Designing a minibinder against a LytR/CpsA/Psr C-terminal domain

A tyrosine on a strand of the target, with several binder side chains gathered around it, is the landmark of this site. The target is a LytR/CpsA/Psr regulator C-terminal domain-containing protein, and its partner is a helical minibinder of 90 residues. Every structure and binding outcome here is computed, not measured.

Target sequence: MSSFDITEKRLCINIFKFNKAYYFKHFFDDPELFQELEPYYEKASYRFKMTSAGARNKVMKYLDRKGFDPNIIEDAAPFTVEIGKYQNYGELLKNSVESYPLRDKVVLVMKDIVWVEQALVKGVLLKNYM

Starting binder sequence: QTFLEILKKQIEQGKDPKYVGLNIQAELAFARQRLKILEKFLKRDPDSKFLKEQIEEVKEEMREYKALLEELAKKYPDHKEVQEMAKEFQ

Backbone model:
Amino acid sequence: MSSFDITEKRLCINIFKFNKAYYFKHFFDDPELFQELEPYYEKASYRFKMTSAGARNKVMKYLDRKGFDPNIIEDAAPFTVEIGKYQNYGELLKNSVESYPLRDKVVLVMKDIVWVEQALVKGVLLKNYM
Amino acid sequence: QTFLEILKKQIEQGKDPKYVGLNIQAELAFARQRLKILEKFLKRDPDSKFLKEQIEEVKEEMREYKALLEELAKKYPDHKEVQEMAKEFQ
């Protein structure tokens, strides 16, 4: 028996609370996973929406059983970035849970910290809300 | 390997056409959202070469995904949901 356990890295799914609902964005490679979660799919915004804590808990249990690490994010500030209008934010937009276009910039709530880091690497004018 | 190429391969492999169609639709919706934002920015800075170039890039991307959705619809002519998706993005 090994003297240490090799920790498998589970994919993290951040579930953001906005107003009174819970949202996450994830591309599921497995069509069966998507099919099971399709009742929560918000087609207009291309994200998953749970309208109650009960629905949230049900989805989190399912995700956990399927090998994901679901986390509730109540403070979106660490995931929020600003992108200037003269930067290419298209890929970042696809990986954001929410977007707020302003006069001369777009504010994005990124789905995970990896995409916050990508945003910071891509733009000189990017800021992380701390 | 681009996401467009991944989706083309999934069509060739016979992956669930509803699943593939929804992914194409998502790409079109993201492009449409980005185009709306870019056009708003261009209105405030109408001489920007950068904004004009970005708009043309997005329009070309949209044409590519629309063509792929039409290809999917041709492969599955009796699939009601796929046919509806293709009509929505004509």

That landmark is the target's Tyr46. The binder's second helix runs past it, reaching from the target's Phe34 and Glu38 to its Tyr89 and Arg103. The first helix meets the target's Phe27, and the third meets its Tyr86 and Lys94. Each variant mutates the best binder so far, the incumbent, and is judged against it.

1. What does K18R+N23G do to binding? It weakens predicted binding, and the starting design stays. On the second helix, arginine keeps the salt bridge that Lys18 makes with the target's Glu38, while glycine gives up Asn23's faint contact with the target's Phe27. So small a difference explains little. Glycine may loosen the helix, but either mutation could be responsible.

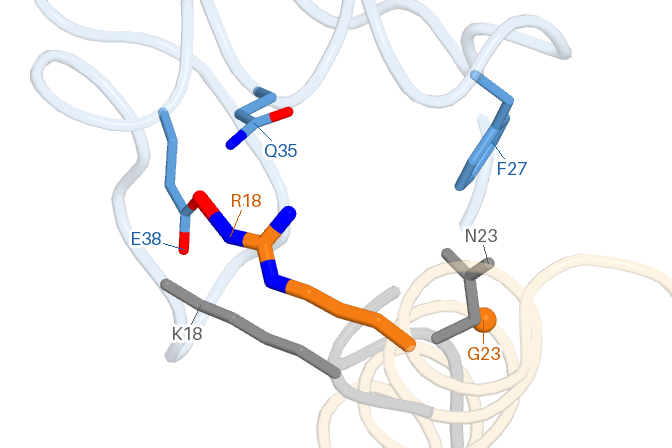
K18R+N23G near the target's Phe27, Gln35 and Glu38, with old side chains gray, new ones orange and target residues blue. Each close-up shows one of several predicted models, with close polar atoms joined by dashes; the text goes by what most predictions agree on, which may be fewer bonds.

2. If A26L+F50W were made, would binding suffer? Yes, it is predicted to suffer badly. In the incumbent, Ala26 on the second helix rests against the target's Tyr46, and Phe50 on the third against the target's Tyr86 and Gln87. The variant cannot be placed reliably on the target. Both replacements are larger, so crowding at either spot is plausible.

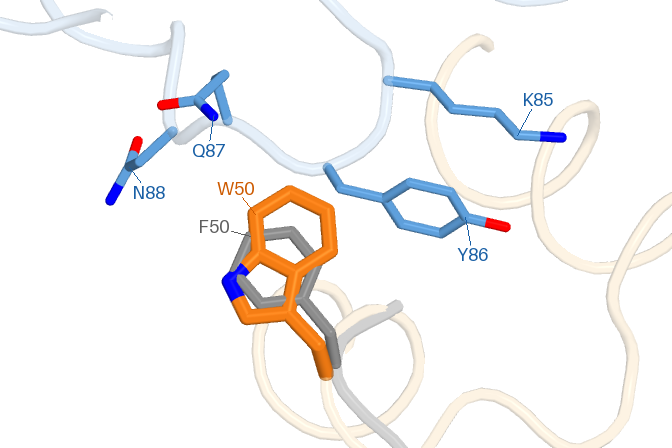
F50W laid onto the earlier pose, beside the target's Tyr86 and Gln87.

3. How would you characterise binding after E27A+L51M? Severely impaired, by prediction. Alanine cannot form the salt bridge that joins the binder's Glu27 to the target's Lys94. On the third helix, methionine puts a more flexible chain where Leu51 meets the target's Tyr86. No dependable bound structure emerges to show which matters more.

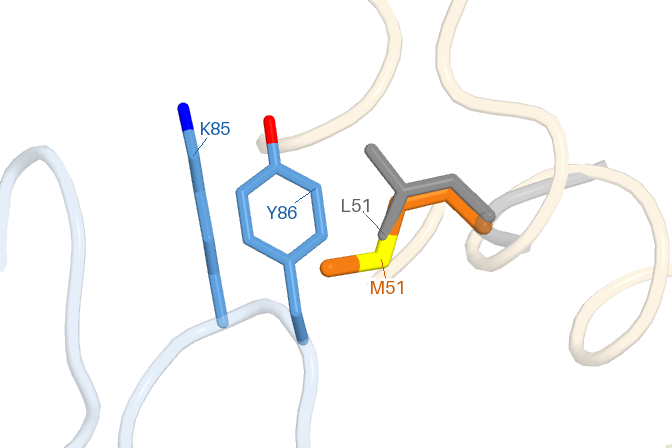
L51M overlaid on the earlier pose, near the target's Lys85 and Tyr86.

4. Does F41L+Q54I improve complementarity with the target? No, modelled binding worsens sharply. Late in the second helix, Phe41 nestles among the target's Lys85, Tyr89, Lys105 and Val106, whereas the binder's Gln54 only grazes the target's Asn88. Leucine may fill the ring's space poorly, but the variant's placement is uncertain and the isoleucine could share the blame.

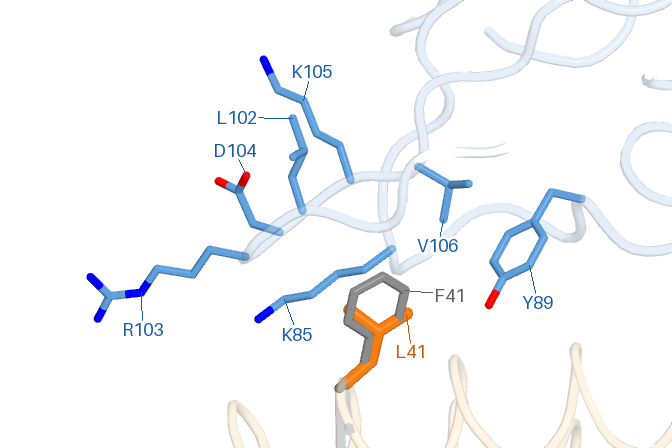
F41L set onto the earlier pose, among the target's Lys85, Tyr89, Lys105 and Val106.

5. How does F30E+Q54A change binding? It erodes predicted binding, so the starting design remains the incumbent. Phe30, midway along the second helix, lies against the target's Tyr46 and Lys94. A partly buried charge could be costly there, and alanine removes the binder's amide near the target's Asn88. Both ideas are tentative, since the variant has no trustworthy bound model.

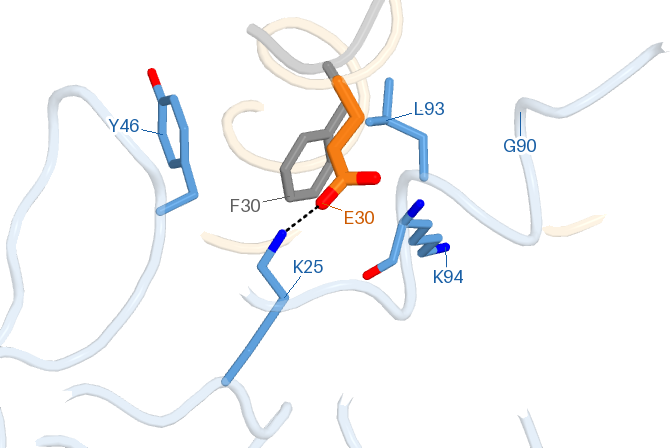
F30E with the target's Lys25, Tyr46 and Lys94.

6. What does I6K+F30Q do to binding? It strengthens predicted binding, and this variant becomes the incumbent. On the first helix, Ile6 has no lasting target contact, but lysine reaches the target's Phe27 and forms a salt bridge with its Asp29. The binder's Gln30 preserves the packing against the target's Tyr46 and Lys94 and adds a hydrogen bond to its Lys25. The binder's Tyr19 also trades a backbone hydrogen bond at the target's Phe28 for a bond to its Glu38. A neutral amide seems to suit position 30, though the credit cannot be divided.

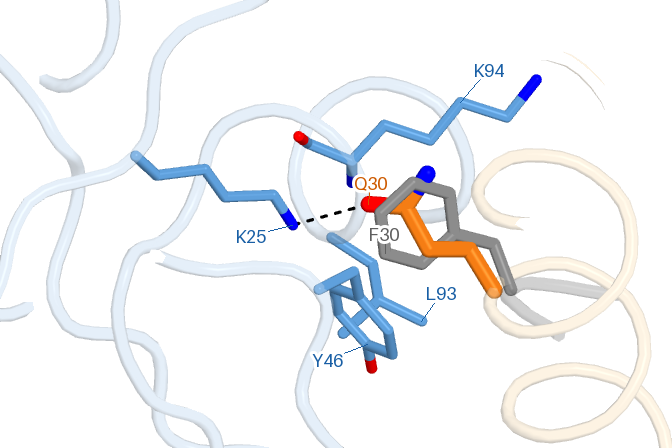
F30Q with the target's Lys25, Tyr46 and Lys94.

7. If Y19P+L51R were made, would binding suffer? Yes, a large loss is predicted, with no reliable bound arrangement. Early in the second helix, Tyr19 covers the target's Pro31, Phe34 and Gln35 and hydrogen-bonds to its Glu38. Proline offers neither the aromatic ring nor the hydroxyl. Arginine, meanwhile, brings a positive charge near the target's Lys85, which may add to the cost.

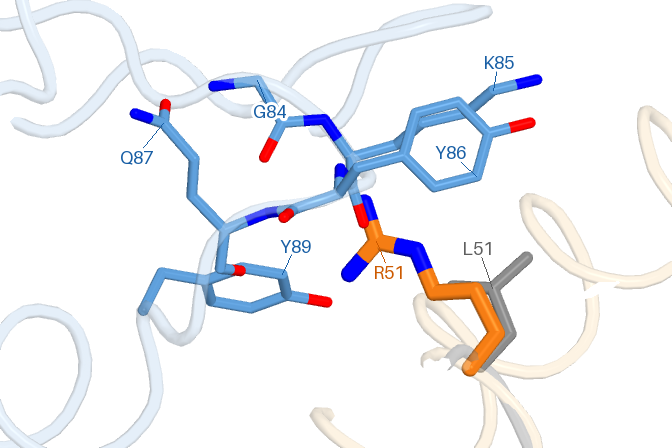
L51R laid onto the earlier pose, near the target's Lys85, Tyr86 and Tyr89.

8. How would you characterise binding after L51W? Greatly impaired in the computation. This lone mutation shows that the binder's position 51 is sensitive in its own right. Leucine sits against the target's Tyr86, and tryptophan's double ring is probably too bulky for that space, although the variant yields no convincing pose to confirm it.

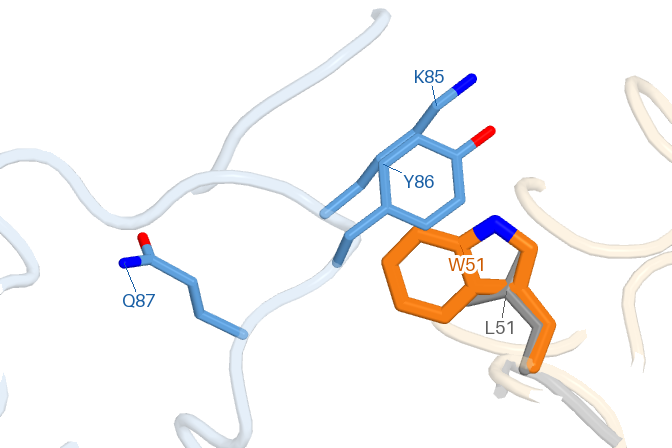
L51W overlaid on the earlier pose, beside the target's Lys85, Tyr86 and Gln87.

9. Does L51F+E61L improve complementarity at the interface? No, predicted binding is much worse. The binder's Phe51 retains contact with the target's Tyr86 and also reaches its Lys85. Further along the third helix, however, Leu61 loses glutamate's salt bridge to the target's Lys94, and elsewhere the binder's Tyr19 loses its hydrogen bond to the target's Glu38. These losses may outweigh the added packing, or the ring itself may fit poorly.

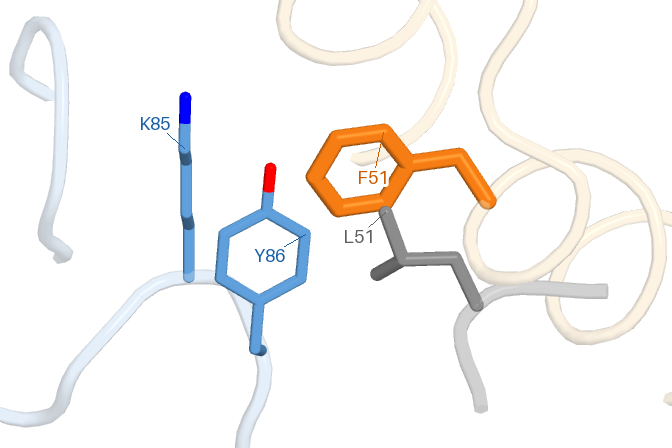
L51F beside the target's Lys85 and Tyr86.

10. Briefly, how does L38A+L51M change binding? It erodes computed binding, and the incumbent stands. The binder's residue 38 only brushes the target's Tyr89 as either leucine or alanine, while residue 51 shifts from the target's Tyr86 to its Lys85. The binder's Arg34 and Gln54 both lose hydrogen bonds to the target's Asn88, suggesting a disturbed fit along this loop.

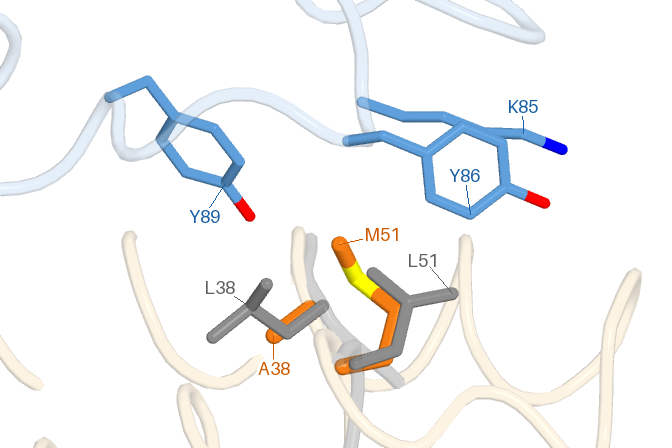
L38A+L51M with the target's Lys85, Tyr86 and Tyr89.

11. What does F3M+R34Y do to binding? It greatly strengthens predicted binding, and both mutations are carried forward. On the first helix, Met3 takes over phenylalanine's contact with the target's Phe27. On the second, Tyr34 keeps arginine's hydrogen bond to the target's Asn88 and its packing against the target's Tyr89 and Gly90. It leaves the target's Leu93 but adds a hydrogen bond to the backbone of that same Tyr89. The new bond is a tempting explanation, yet a paired change cannot establish it.

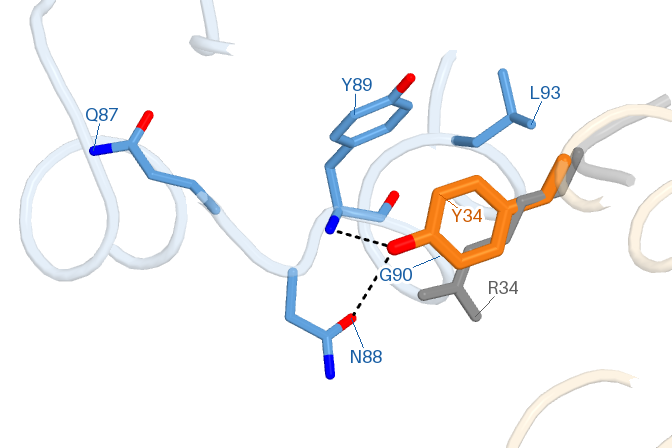
R34Y with the target's Asn88, Tyr89, Gly90 and Leu93.

12. If Y19I+D45L were made, would binding suffer? Yes, it is expected to suffer heavily. The binder's Tyr19 lies against the target's Phe34 and Gln35 and hydrogen-bonds to its Glu38, while Asp45, in a binder loop, hydrogen-bonds to the target's Tyr86. Neither hydrocarbon side chain can make such a bond, which may be why the variant finds no well-defined position on the target.

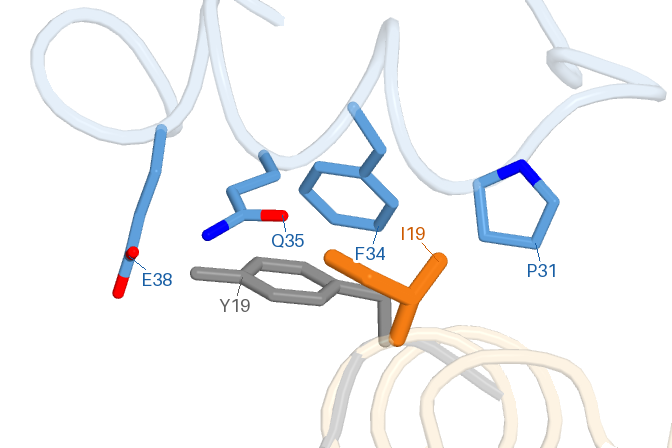
Y19I set onto the earlier pose, near the target's Phe34, Gln35 and Glu38.

13. How would you characterise binding after Q25F? Essentially unchanged in the prediction, so the incumbent keeps Gln25. Its hydrogen bond from the second helix to the target's Lys43 gives way to ring packing, and the binder's Leu22 now touches that lysine too. Lysine offers both a charged tip and a hydrocarbon stem, so the two kinds of contact may be of similar value.

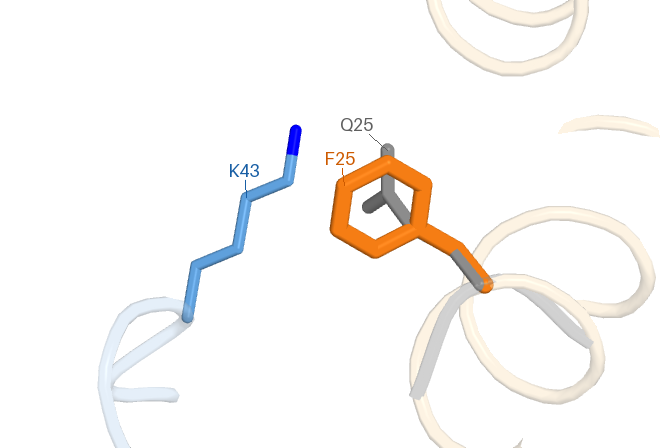
Q25F beside the target's Lys43.

14. Does A29G improve complementarity with the target? Predicted binding does improve, making this variant the incumbent. Ala29 on the second helix rests on the target's Tyr46, whereas glycine scarcely reaches it. Packing also disappears between the binder's Gln33 and the target's Leu93, and between the binder's Asp45 and the target's Tyr86. These contacts do not explain the gain. Perhaps removing the methyl group lets the helix settle more comfortably.

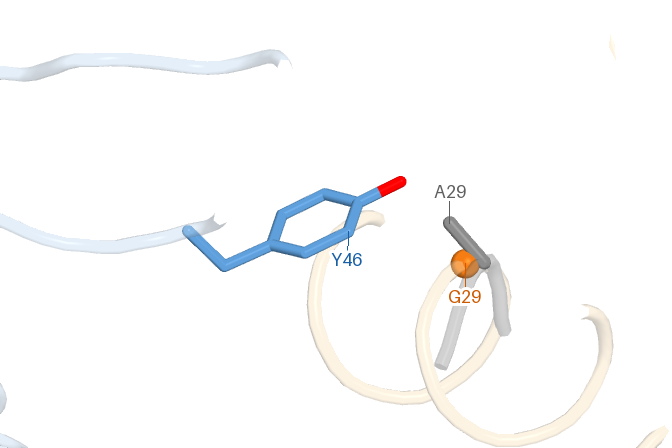
A29G beside the target's Tyr46.

15. In short, how does Y34M change binding? It leaves modelled binding about as it is, and the binder keeps Tyr34. Methionine lies against the target's Tyr89 and Leu93 but lacks tyrosine's hydrogen bonds to the target's Asn88 and Tyr89 backbone. The binder's Gln54 also loses its bond to that asparagine. Those bonds appear dispensable here, provided a long side chain supplies packing.

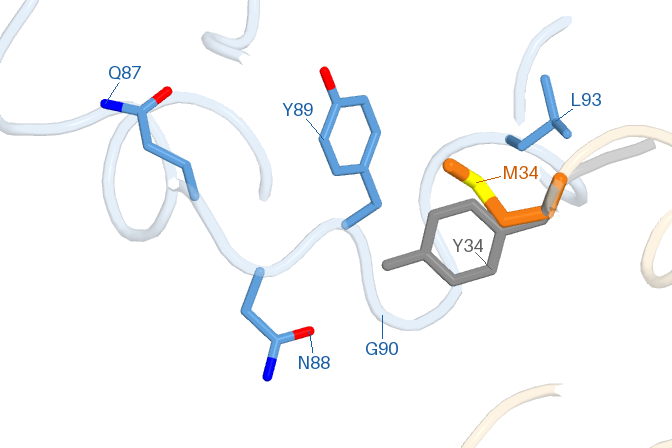
Y34M with the target's Asn88, Tyr89 and Leu93.

16. What does K15E do to binding? Nothing notable; predicted binding holds steady, and Lys15 stays. This binder loop residue touches the target's Pro31 with either charge, suggesting that charge matters little here. Elsewhere, the binder's Lys6 regains a salt bridge with the target's Asp29, while the binder's Gln10 loses contact with the target's Pro31.

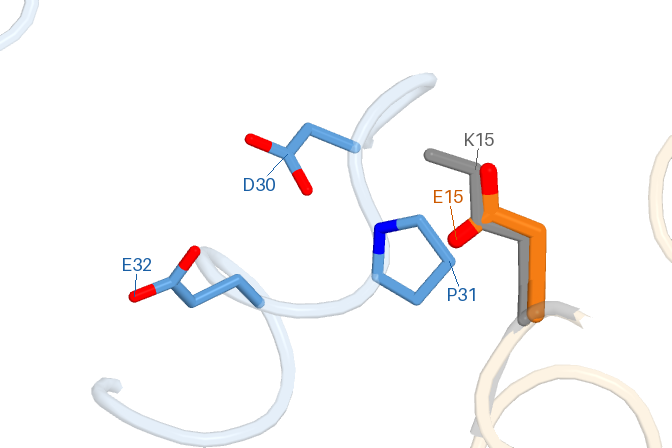
K15E near the target's Asp30, Pro31 and Glu32.

17. If Y34R were made, would binding suffer? No, it is predicted to hold steady, and the incumbent remains. The restored arginine hydrogen-bonds to the target's Asn88 and lies against its Tyr89 and Gly90, without the backbone bond. This reversal hints that the large gain from F3M+R34Y owes more to the binder's Met3, although the binder now also carries Gly29, which could alter the comparison.

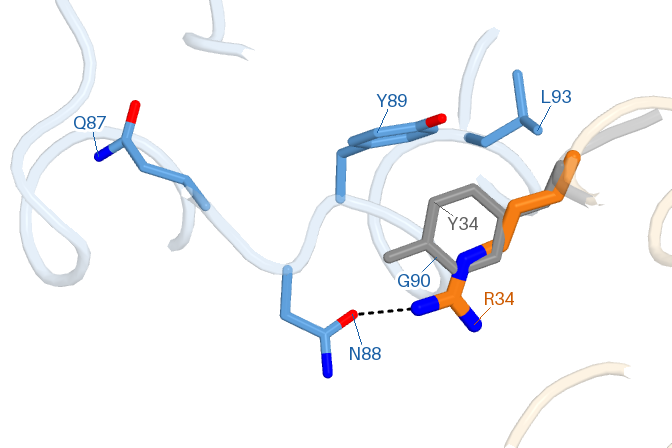
Y34R with the target's Asn88, Tyr89 and Gly90.

18. Does K18P+Q54T improve complementarity at the interface? No, computed binding worsens greatly, and the bound arrangement becomes uncertain. The incumbent's Lys18 pairs with the target's Glu38, and its own Gln54 hydrogen-bonds to the target's Asn88. Proline removes the charge and constrains the backbone, while threonine is shorter than glutamine and less suited to a helix. Either could account for the loss.

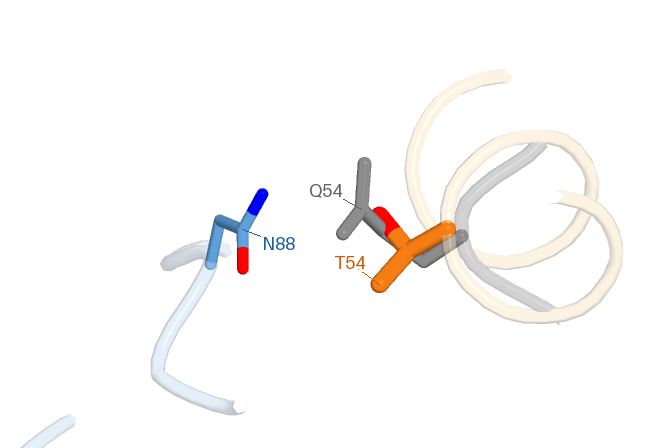
Q54T laid onto the earlier pose, beside the target's Asn88.

19. Put briefly, how does Q25N+R44E change binding? It leaves predicted binding much as it is, and neither mutation is kept. The binder's shorter Asn25 loses the hydrogen bond to the target's Lys43. At the end of the second helix, Glu44 only skims the target's Lys85 and Arg103, giving up a salt bridge to its Asp104 but removing a positive charge from beside its Arg103. The effects may cancel.

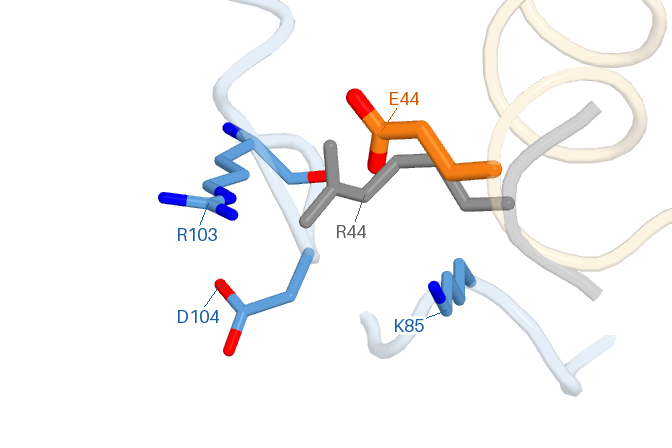
R44E near the target's Lys85, Arg103 and Asp104.

The best design overall is variant 14, which carries F3M+I6K+A29G+F30Q+R34Y. Its predicted binding is far better than that of the starting design, and its interface is modelled with confidence.

Final binder sequence: QTMLEKLKKQIEQGKDPKYVGLNIQAELGQARQYLKILEKFLKRDPDSKFLKEQIEEVKEEMREYKALLEELAKKYPDHKEVQEMAKEFQ

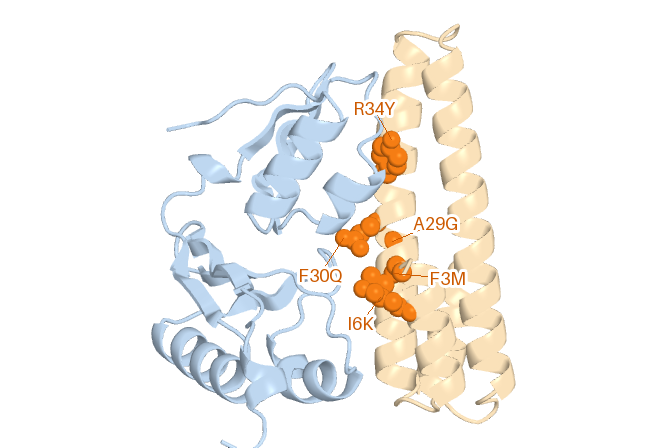
The whole final complex, with the target pale blue, the binder pale orange and side chains that differ from the start as orange spheres.

What, then, does this target want from a binder? Around the target's Tyr46, the predictions favor small binder residues, Ala26 and Gly29, with a neutral Gln30 reaching the target's Lys25. Against the target's Phe27 they favor a design with flexible Met3. Of the retained mutations, only A29G shows a benefit alone, and the binder's Lys6 has no steady contact in the final model.

The favored designs also keep the binder's aromatic Tyr19 and positive Lys18 at the target's Glu38, and acidic Glu27 and Glu61 at the target's Lys94. Along the target loop from Lys85 to Tyr89, the binder supplies aromatic Phe41 and Phe50, medium-sized Leu51, and hydrogen bonds from Asp45 and Gln54. Most of this evidence comes from paired mutations. There is more freedom at binder positions 15, 25 and 44, and at 34, where tyrosine, methionine and arginine perform alike.

The predictions argue against replacing the binder's Leu51, especially with tryptophan. More tentatively, they discourage prolines early in the second helix and hydrocarbon side chains in place of the polar partners of the target's Glu38 and Lys94.